Designing a minibinder against a bacterial adenine-specific DNA methyltransferase

Let's begin with an arginine. It sits on a strand near the end of our target, a bacterial adenine-specific DNA methyltransferase, and offers a binder both a positive charge to pair with and a long side chain to lean against. The rest of the site is mostly loops.

The target, possibly one domain of the enzyme: MENFNEESQYSFDDPDSLDFVLGSNDIDIVYEIMLRQNDVPLSESLEVLTDIGNRTYLYASTYLICLETEITEQMVEKLASLEPLPIKFVFRDSAFKDNISLKDETFRKLRSLIERNSGESKVSYRVEFI

Our 93-residue starting binder: SNVDYRKVVRQKSNVLLHQLPPGKYREMVEEILRIVAQERVSDEALKIVDEFKKELEKDKEAVADDDDKSFLIGNIINVASLLKKLARQQRQQ

Folding the sequences together gives this model.
Amino acid sequence: MENFNEESQYSFDDPDSLDFVLGSNDIDIVYEIMLRQNDVPLSESLEVLTDIGNRTYLYASTYLICLETEITEQMVEKLASLEPLPIKFVFRDSAFKDNISLKDETFRKLRSLIERNSGESKVSYRVEFI
Amino acid sequence: SNVDYRKVVRQKSNVLLHQLPPGKYREMVEEILRIVAQERVSDEALKIVDEFKKELEKDKEAVADDDDKSFLIGNIINVASLLKKLARQQRQQ
């Protein structure tokens, strides 16, 4: 190994850079998120929703984990149209690049579209930013 | 529609069973699992599910100030609604 001083040069301050370099880490990240949920069985299925994004995962038909580095309006429309609807949507805080207005607008759009798509049925869900 | 409602109800119910303490809510979810395990959702089962939904909706409103409890009750209501969609799908076949 070269000098240990070079380890500070490989500090991953940019989450996008880290994700790209360690592309297989998504599955580890997903299960880390699932472990933080109270009393969730880890024996259920995980699927990738590639028509929404290559880093968008659905666990047990219940937890939507979106690790995309940018959230488009089209993605929000597709998420709101999921059948059945997940009870929790998890997004990366960094997907909004510290733009609080964009984050709030995205959440409001998602909520509005889910309400429209649900009609008179009330559905329970939460949105989390990590 | 192509949604596999039996699989979805089973998966969501299994998650809820891990989250619910012993009591009436767990018993409702266990009954939903028994219903979905049958080949067909009977009219009697649908009446039971409707009674569950009515009680759950009343309870959810009564505990609206406890966000976590309200959310958990809402998740059970969602599963009950999906079981009714399964029954509707079966009756169209």

That arginine is target R126, and the binder meets it with D67, D68 and F71 of helix 4. Binder helix 1 runs past target P41, S61 and P84. Every structure and effect we discuss is computed, and none has been confirmed by experiment. We compare each mutant with the reference, the best design so far, which initially is the starting binder.

1. We start on helix 4 with F71Q and G74S. The F71 ring lies against target I87, S124, Y125 and R126, while G74 only grazes S124. If we apply both mutations, predicted binding goes down. Q71 hydrogen-bonds to target S124 and stays against R126 but leaves I87 and Y125, and S74 adds little. A polar link seems a poor trade for the ring's broad surface.

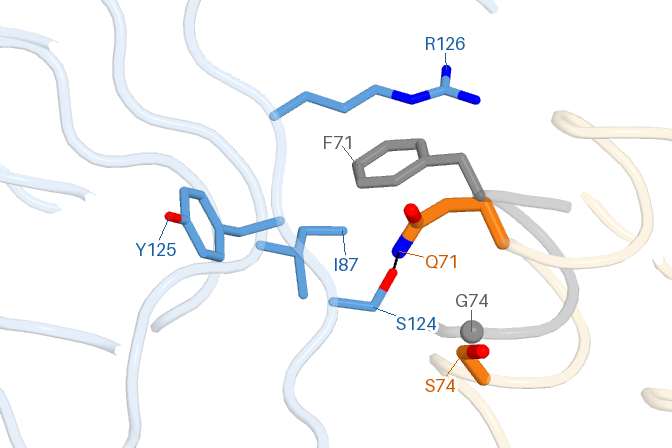
F71Q and G74S near target I87, S124, Y125 and R126, with old side chains in gray, new ones in orange and target residues in blue. These views use one predicted model apiece and draw its polar contacts as dashes; the text follows the consensus of the predictions, so the two can differ.

2. Next come F71I and N75T, changing the ring and a neighbor one turn along, both of which touch target I87. Once they are made, the predicted interaction is severely undermined. The binder cannot be placed reliably, so we have no new contacts to read. Both replacements branch close to the backbone, which may limit their reach and strain the helix.

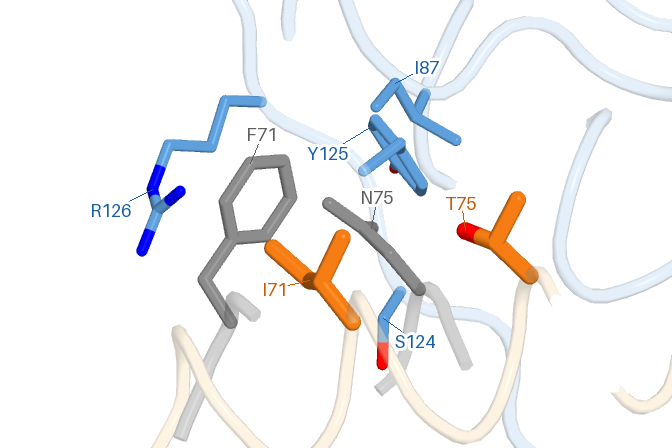
F71I and N75T, shown with target I87, S124, Y125 and R126.

3. Now take V8I with D68N. On helix 1, V8 rests against target S61 and P84, and on helix 4, D68 forms a salt bridge with target R126. The computed verdict is an impaired binder. I8 keeps the same partners, while N68 holds R126 by a neutral hydrogen bond. The lost charge pairing is a plausible cause, though the extra bulk at position 8 may also count.

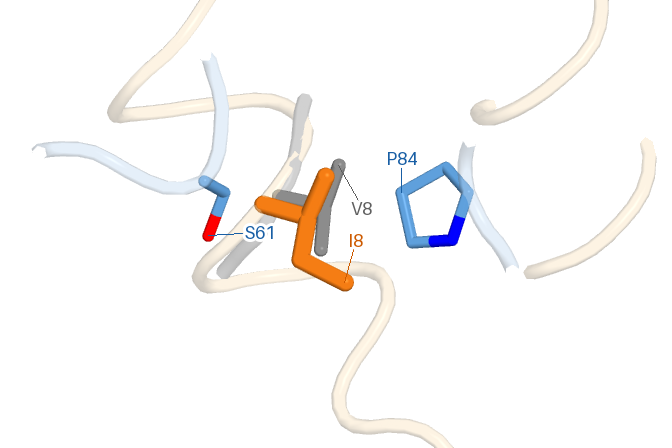
V8I beside target S61 and P84.

4. H18N changes a helix 1 residue lying against target D39 and P41, and F71S changes the ring beside target R126. For this mutant, predicted binding deteriorates sharply, and no dependable bound arrangement emerges. Both side chains shrink and lose their rings, so perhaps too little surface remains to seat the helices.

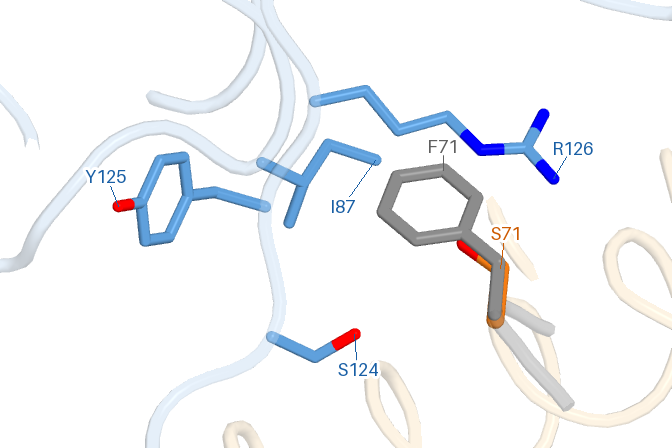
F71S, shown with target I87, S124, Y125 and R126.

5. At those same positions, beside target P41 and R126 respectively, we try H18F and F71E. With this pair, affinity is expected to decrease. F18 adds contact with target V40, and E71 makes a salt bridge to R126 but gives up I87, S124 and Y125. Even a complementary charge apparently cannot replace the ring's coverage.

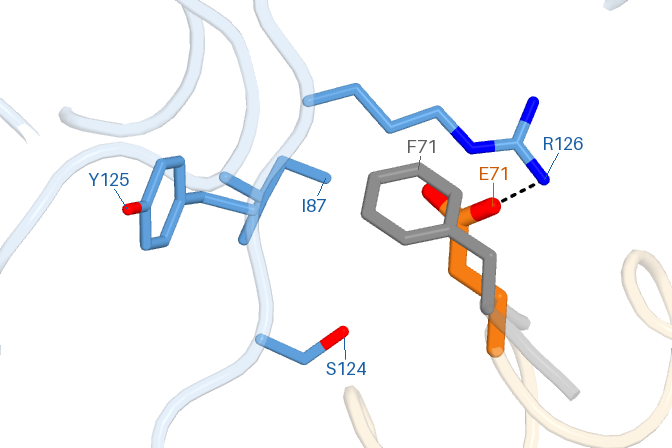
F71E among target I87, S124, Y125 and R126.

6. Here F71E, facing target R126, comes with K12V. On helix 1, K12 hydrogen-bonds to the backbone of target S61 and L85 and lies against P84. If we make both changes, predicted binding falls steeply, and the binder's position becomes uncertain. Valine cannot donate those hydrogen bonds, which may be why this pairing fares worse than the previous one, although that one also carried H18F.

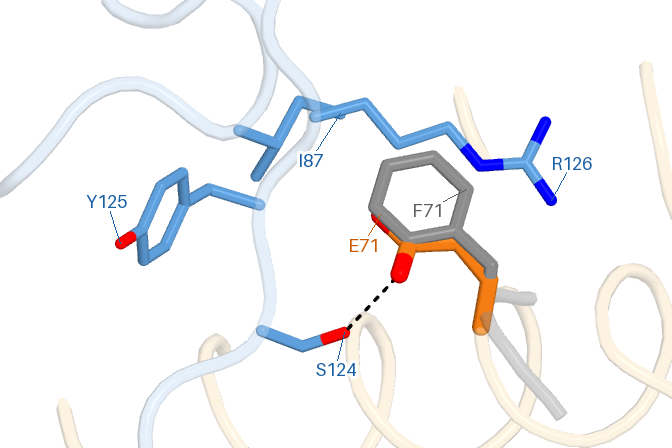
F71E, with target I87, S124, Y125 and R126 drawn.

7. Consider Y5R and N75A. Y5, on helix 1, hydrogen-bonds to target E83, and N75 touches target I87. Once both are replaced, the modelled interaction is weakened. R5 forms a salt bridge with E83 and A75 still reaches I87, but binder F71 slips off target S124. An exposed salt bridge may be worth too little to offset that loosening.

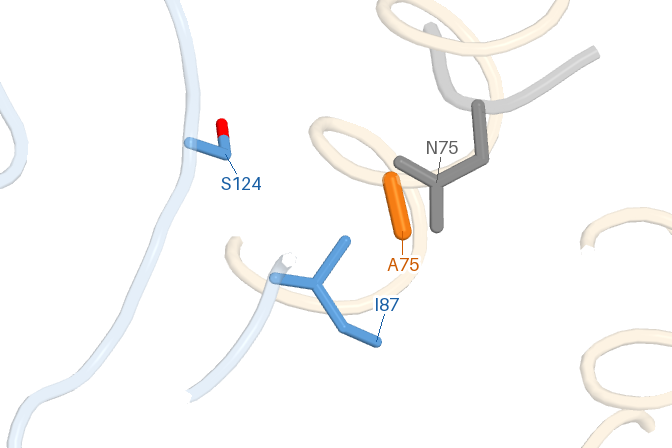
N75A near target I87 and S124.

8. V8L and Q19I both sit on helix 1. V8 touches target S61 and P84, while Q19 lies against target D39 and hydrogen-bonds to Y63. The prediction is a badly impaired binder, with no trustworthy placement on the target. Isoleucine cannot supply that hydrogen bond, and leucine may fit poorly where valine sat.

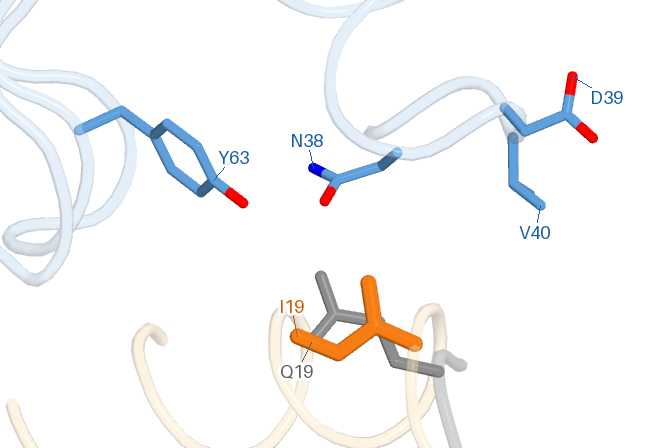
Q19I, shown with target N38, D39, V40 and Y63.

9. We return to F71Q, at the ring covering target I87 and R126, and add K85N, further along helix 4, where the lysine pairs with target E83. For this mutant, computed binding deteriorates greatly. Q71 now engages only R126, and N85 has no lasting partner. The drop exceeds that of F71Q with G74S, suggesting that the K85 salt bridge matters.

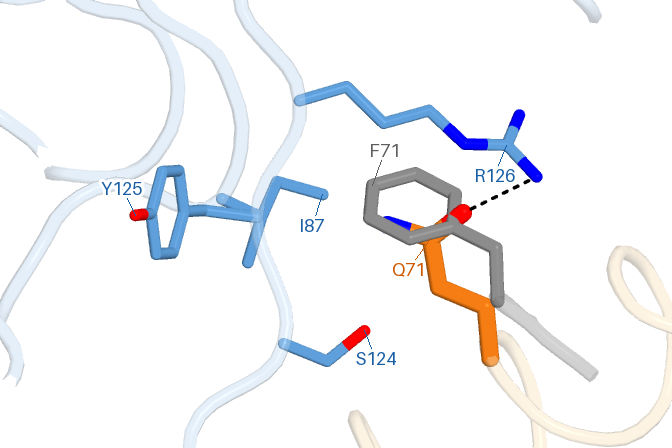
F71Q beside target I87, S124, Y125 and R126.

10. Now we have H18V and N75I. H18 leans on target D39 and P41, and N75 on target I87. With these mutations, predicted affinity stays about level, and we keep the reference. V18 retains both partners, while I75 keeps I87 and adds S124. Both positions seem to accept nonpolar side chains, although a gain at one could mask a loss at the other.

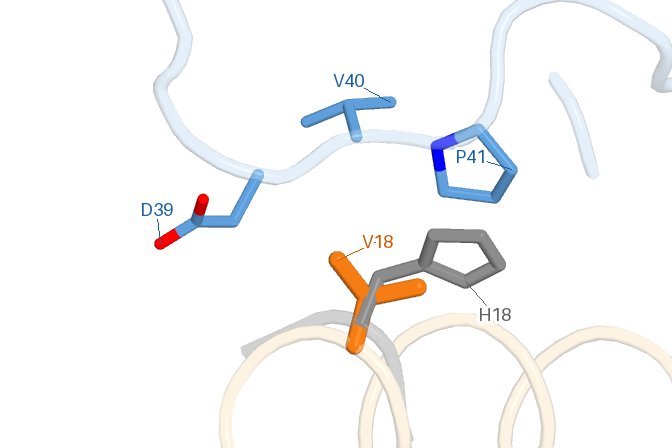
H18V next to target D39, V40 and P41.

11. F71M alters the ring spanning target I87 and S124 to R126, and N78L alters a helix 4 residue that hydrogen-bonds to the backbone of target S124. If both are applied, binding is predicted to go down. M71 keeps S124, Y125 and R126 but misses I87, and L78 merely brushes target L85. Nonpolar character alone does not seem to replace the ring and the hydrogen bond.

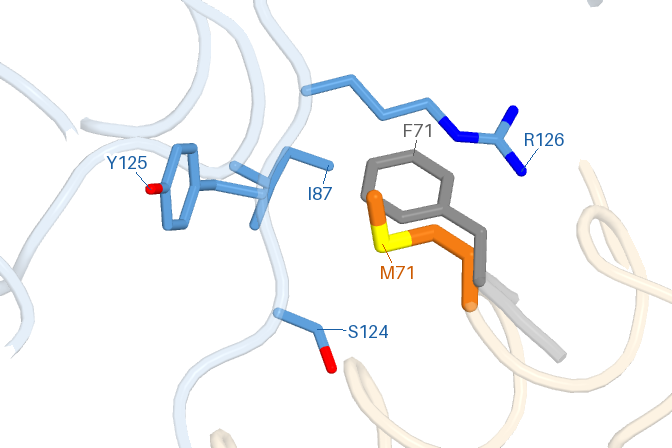
F71M with target I87, S124, Y125 and R126.

12. D68Y and F71H change the salt bridge and the ring that meet at target R126. Once they are made, the predicted interaction is undermined. Y68 touches target N38 instead, while H71 keeps I87 and R126 but loses S124 and Y125. The likely cost is a lost charge pair together with a smaller, more polar ring.

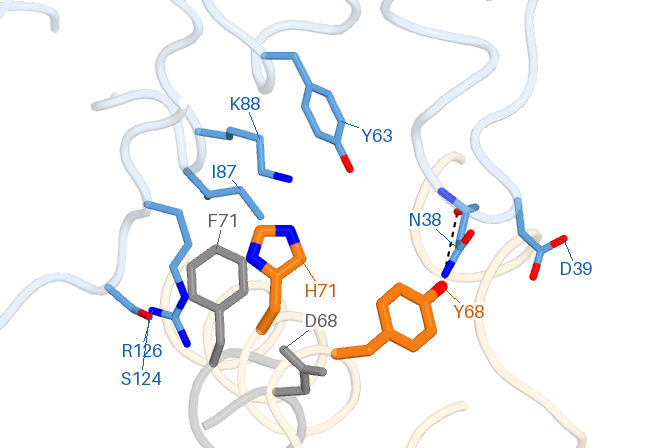
F71H and D68Y amid target N38, D39, Y63, I87, K88, S124 and R126.

13. On helix 1 we try Q11E and N14Y. Q11 hydrogen-bonds to target S45 and S61 and touches A60, while N14 only skims target P41 and E44. The computed verdict is an improved binder, and both mutations enter the reference. E11 keeps the hydrogen bonds and fits more closely against S61, and Y14 settles onto P41. Carboxylates accept hydrogen bonds well from serines, and aromatic rings stack well on prolines, so either mutation could be responsible.

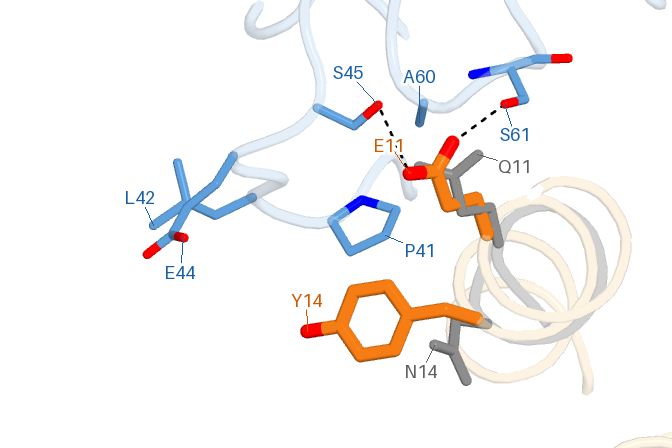
Q11E and N14Y with target P41, L42, E44, S45, A60 and S61.

14. From this new reference we make K7H and D68N. K7, on helix 1, has a salt bridge with target E47, and D68 has one with target R126. For this mutant, predicted binding deteriorates. H7 makes only glancing contact with target S45 and S61, and N68 again keeps a hydrogen bond to R126. Giving up the charge pairs is the likely reason.

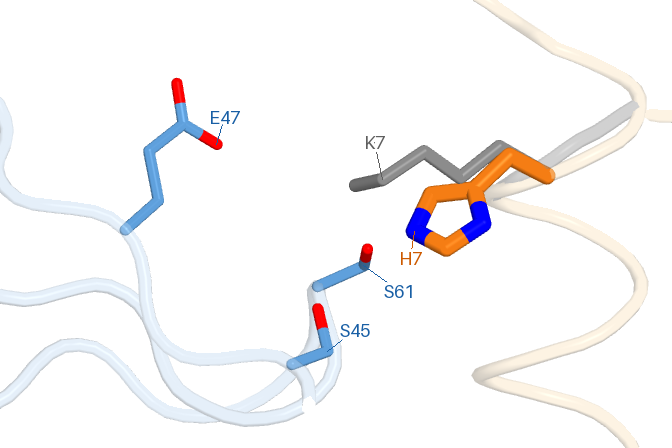
K7H near target S45, E47 and S61.

15. Next are E11R and H18R. E11 hydrogen-bonds to target S45 and S61, and H18 rests on target P41. With both arginines in place, affinity is expected to decrease sharply. R11 keeps the serine bonds and pairs with target E44, and R18 touches D39 and P41. But binder K7 loses E47, V8 leaves S61 and Y14 leaves P41. The long, positive side chains may disturb their neighbors along the helix.

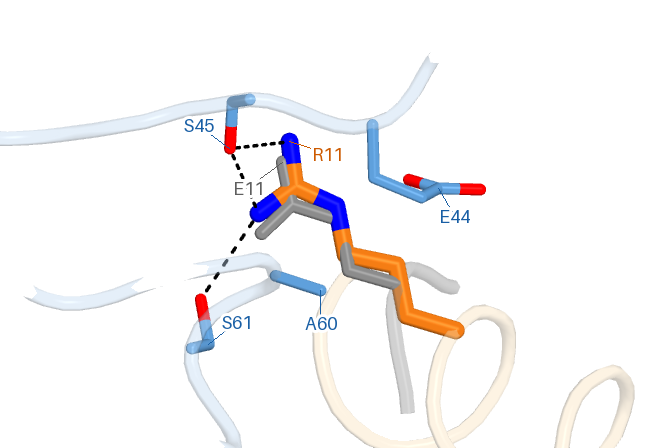
E11R with target E44, S45, A60 and S61.

16. Y5E and Q19F lie toward opposite ends of helix 1. Y5 touches and hydrogen-bonds to target E83, while Q19 touches target D39 and bonds to Y63. If we apply them, predicted binding drops a long way. E5 finds no stable partner, plausibly because E83 repels it, and F19 moves to target N38 and V40. The helix appears to shift, gaining contact with target T62 while binder V3 leaves E83 and Y14 leaves P41.

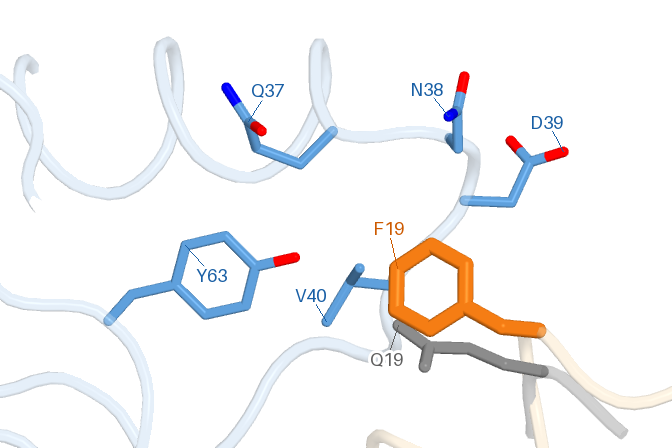
Q19F among target Q37, N38, D39, V40 and Y63.

17. Now take V8Q and E11S. V8 sits against target S61 and P84, and E11 hydrogen-bonds to target S45 and S61. Once both are changed, the predicted interaction is greatly weakened, and the complex cannot be modelled with confidence. Serine is probably too short to bridge the target's serines, and glutamine may suit the nonpolar proline poorly.

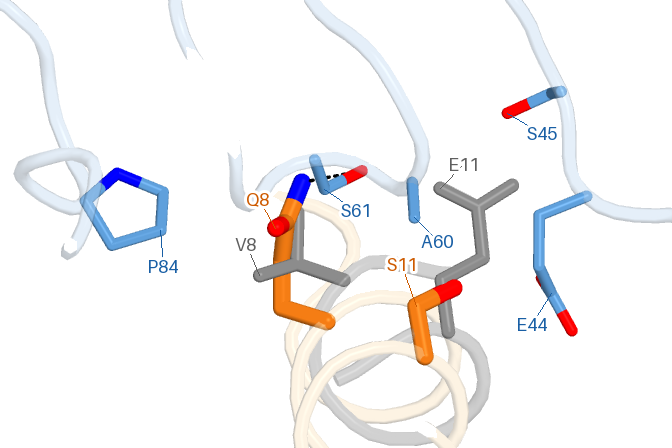
E11S and V8Q, shown with target E44, S45, A60, S61 and P84.

18. R6K and K12R exchange basic residues on helix 1. R6 has no persistent target partner, while K12 hydrogen-bonds to the backbone of target S61 and L85 and lies against S61 and P84. The prediction is a much improved binder, and both mutations join the reference. R12 keeps those contacts and extends to target I87. Binder K7 also gains a hydrogen bond to S61, Y14 gains one to the L42 backbone, and N78 reaches I87. Since K6 stays out of contact, arginine's longer reach and broad, hydrogen-donating tip are the likelier explanation, though neither mutation is tested alone.

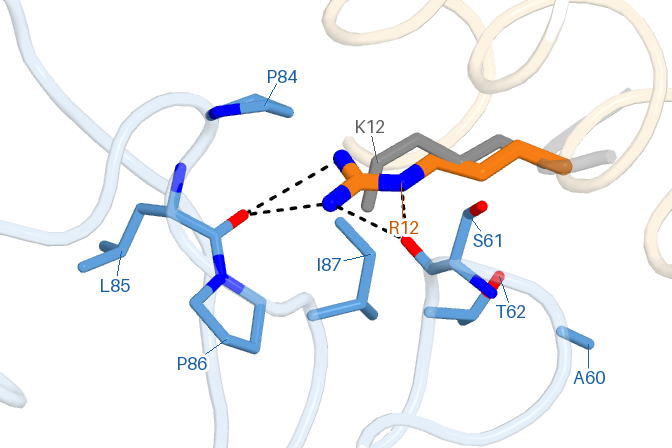
K12R with target A60, S61, T62, P84, L85, P86 and I87.

19. Consider Y5F and V8L. Y5 touches and hydrogen-bonds to target E83, and V8 lies against target S61 and P84. For this mutant, predicted binding deteriorates severely. F5, lacking the hydroxyl, loses hold of E83, as does binder V3. L8 keeps only P84, and binder R12 no longer rests against S61 or I87. The missing hydrogen bond and the larger leucine may together unseat this end of the helix.

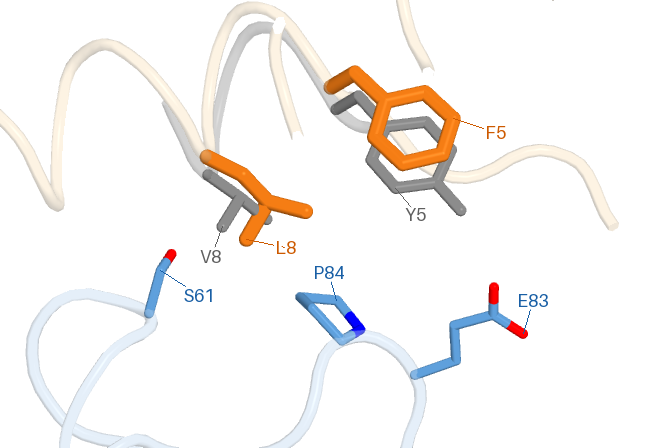
V8L and Y5F beside target S61, E83 and P84.

The best design overall is therefore mutant 18, carrying R6K, Q11E, K12R and N14Y. It is predicted to bind far better than the starting binder, with a confidently modelled interface.

Its sequence: SNVDYKKVVRERSYVLLHQLPPGKYREMVEEILRIVAQERVSDEALKIVDEFKKELEKDKEAVADDDDKSFLIGNIINVASLLKKLARQQRQQ

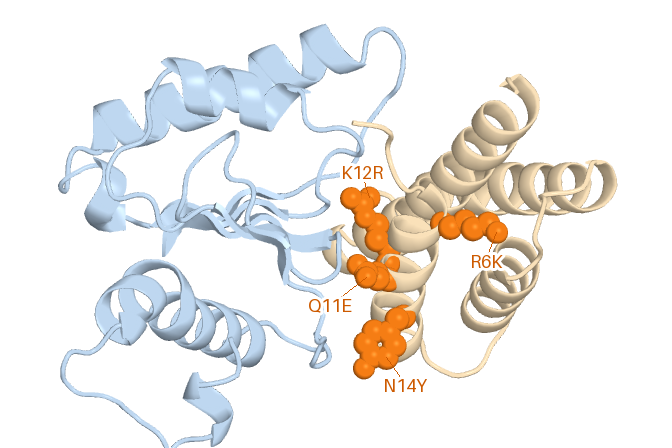
The whole final complex, with the target in pale blue, the binder in pale orange and side chains that differ from the start as orange spheres.

So what does this target want? Our mutations all come in pairs, so each single preference is an inference. On binder helix 1, the predictions favor a glutamate at 11 for target S45 and S61, an arginine at 12 for the backbone of S61 and L85, and a tyrosine at 14 over P41. Around these, they favor a tyrosine with its hydroxyl at 5 for target E83, a lysine at 7 for E47, a compact valine at 8 against S61 and P84, and a glutamine at 19 for Y63.

On helix 4, they favor phenylalanine at 71, spread across target I87 and S124 to R126, with an aspartate at 68 for R126 and a lysine at 85 for E83. Binder D67, which also pairs with R126, remains untested. Positions 18 and 75 appear to have room for nonpolar alternatives.

The predictions argue against replacing F71, enlarging V8, neutralizing the existing salt bridges or putting an acid opposite target E83. They also discourage trading an established fit for a new charge pair: the salt bridges introduced at binder positions 5, 11 and 71 all belong to mutants with weaker predicted binding.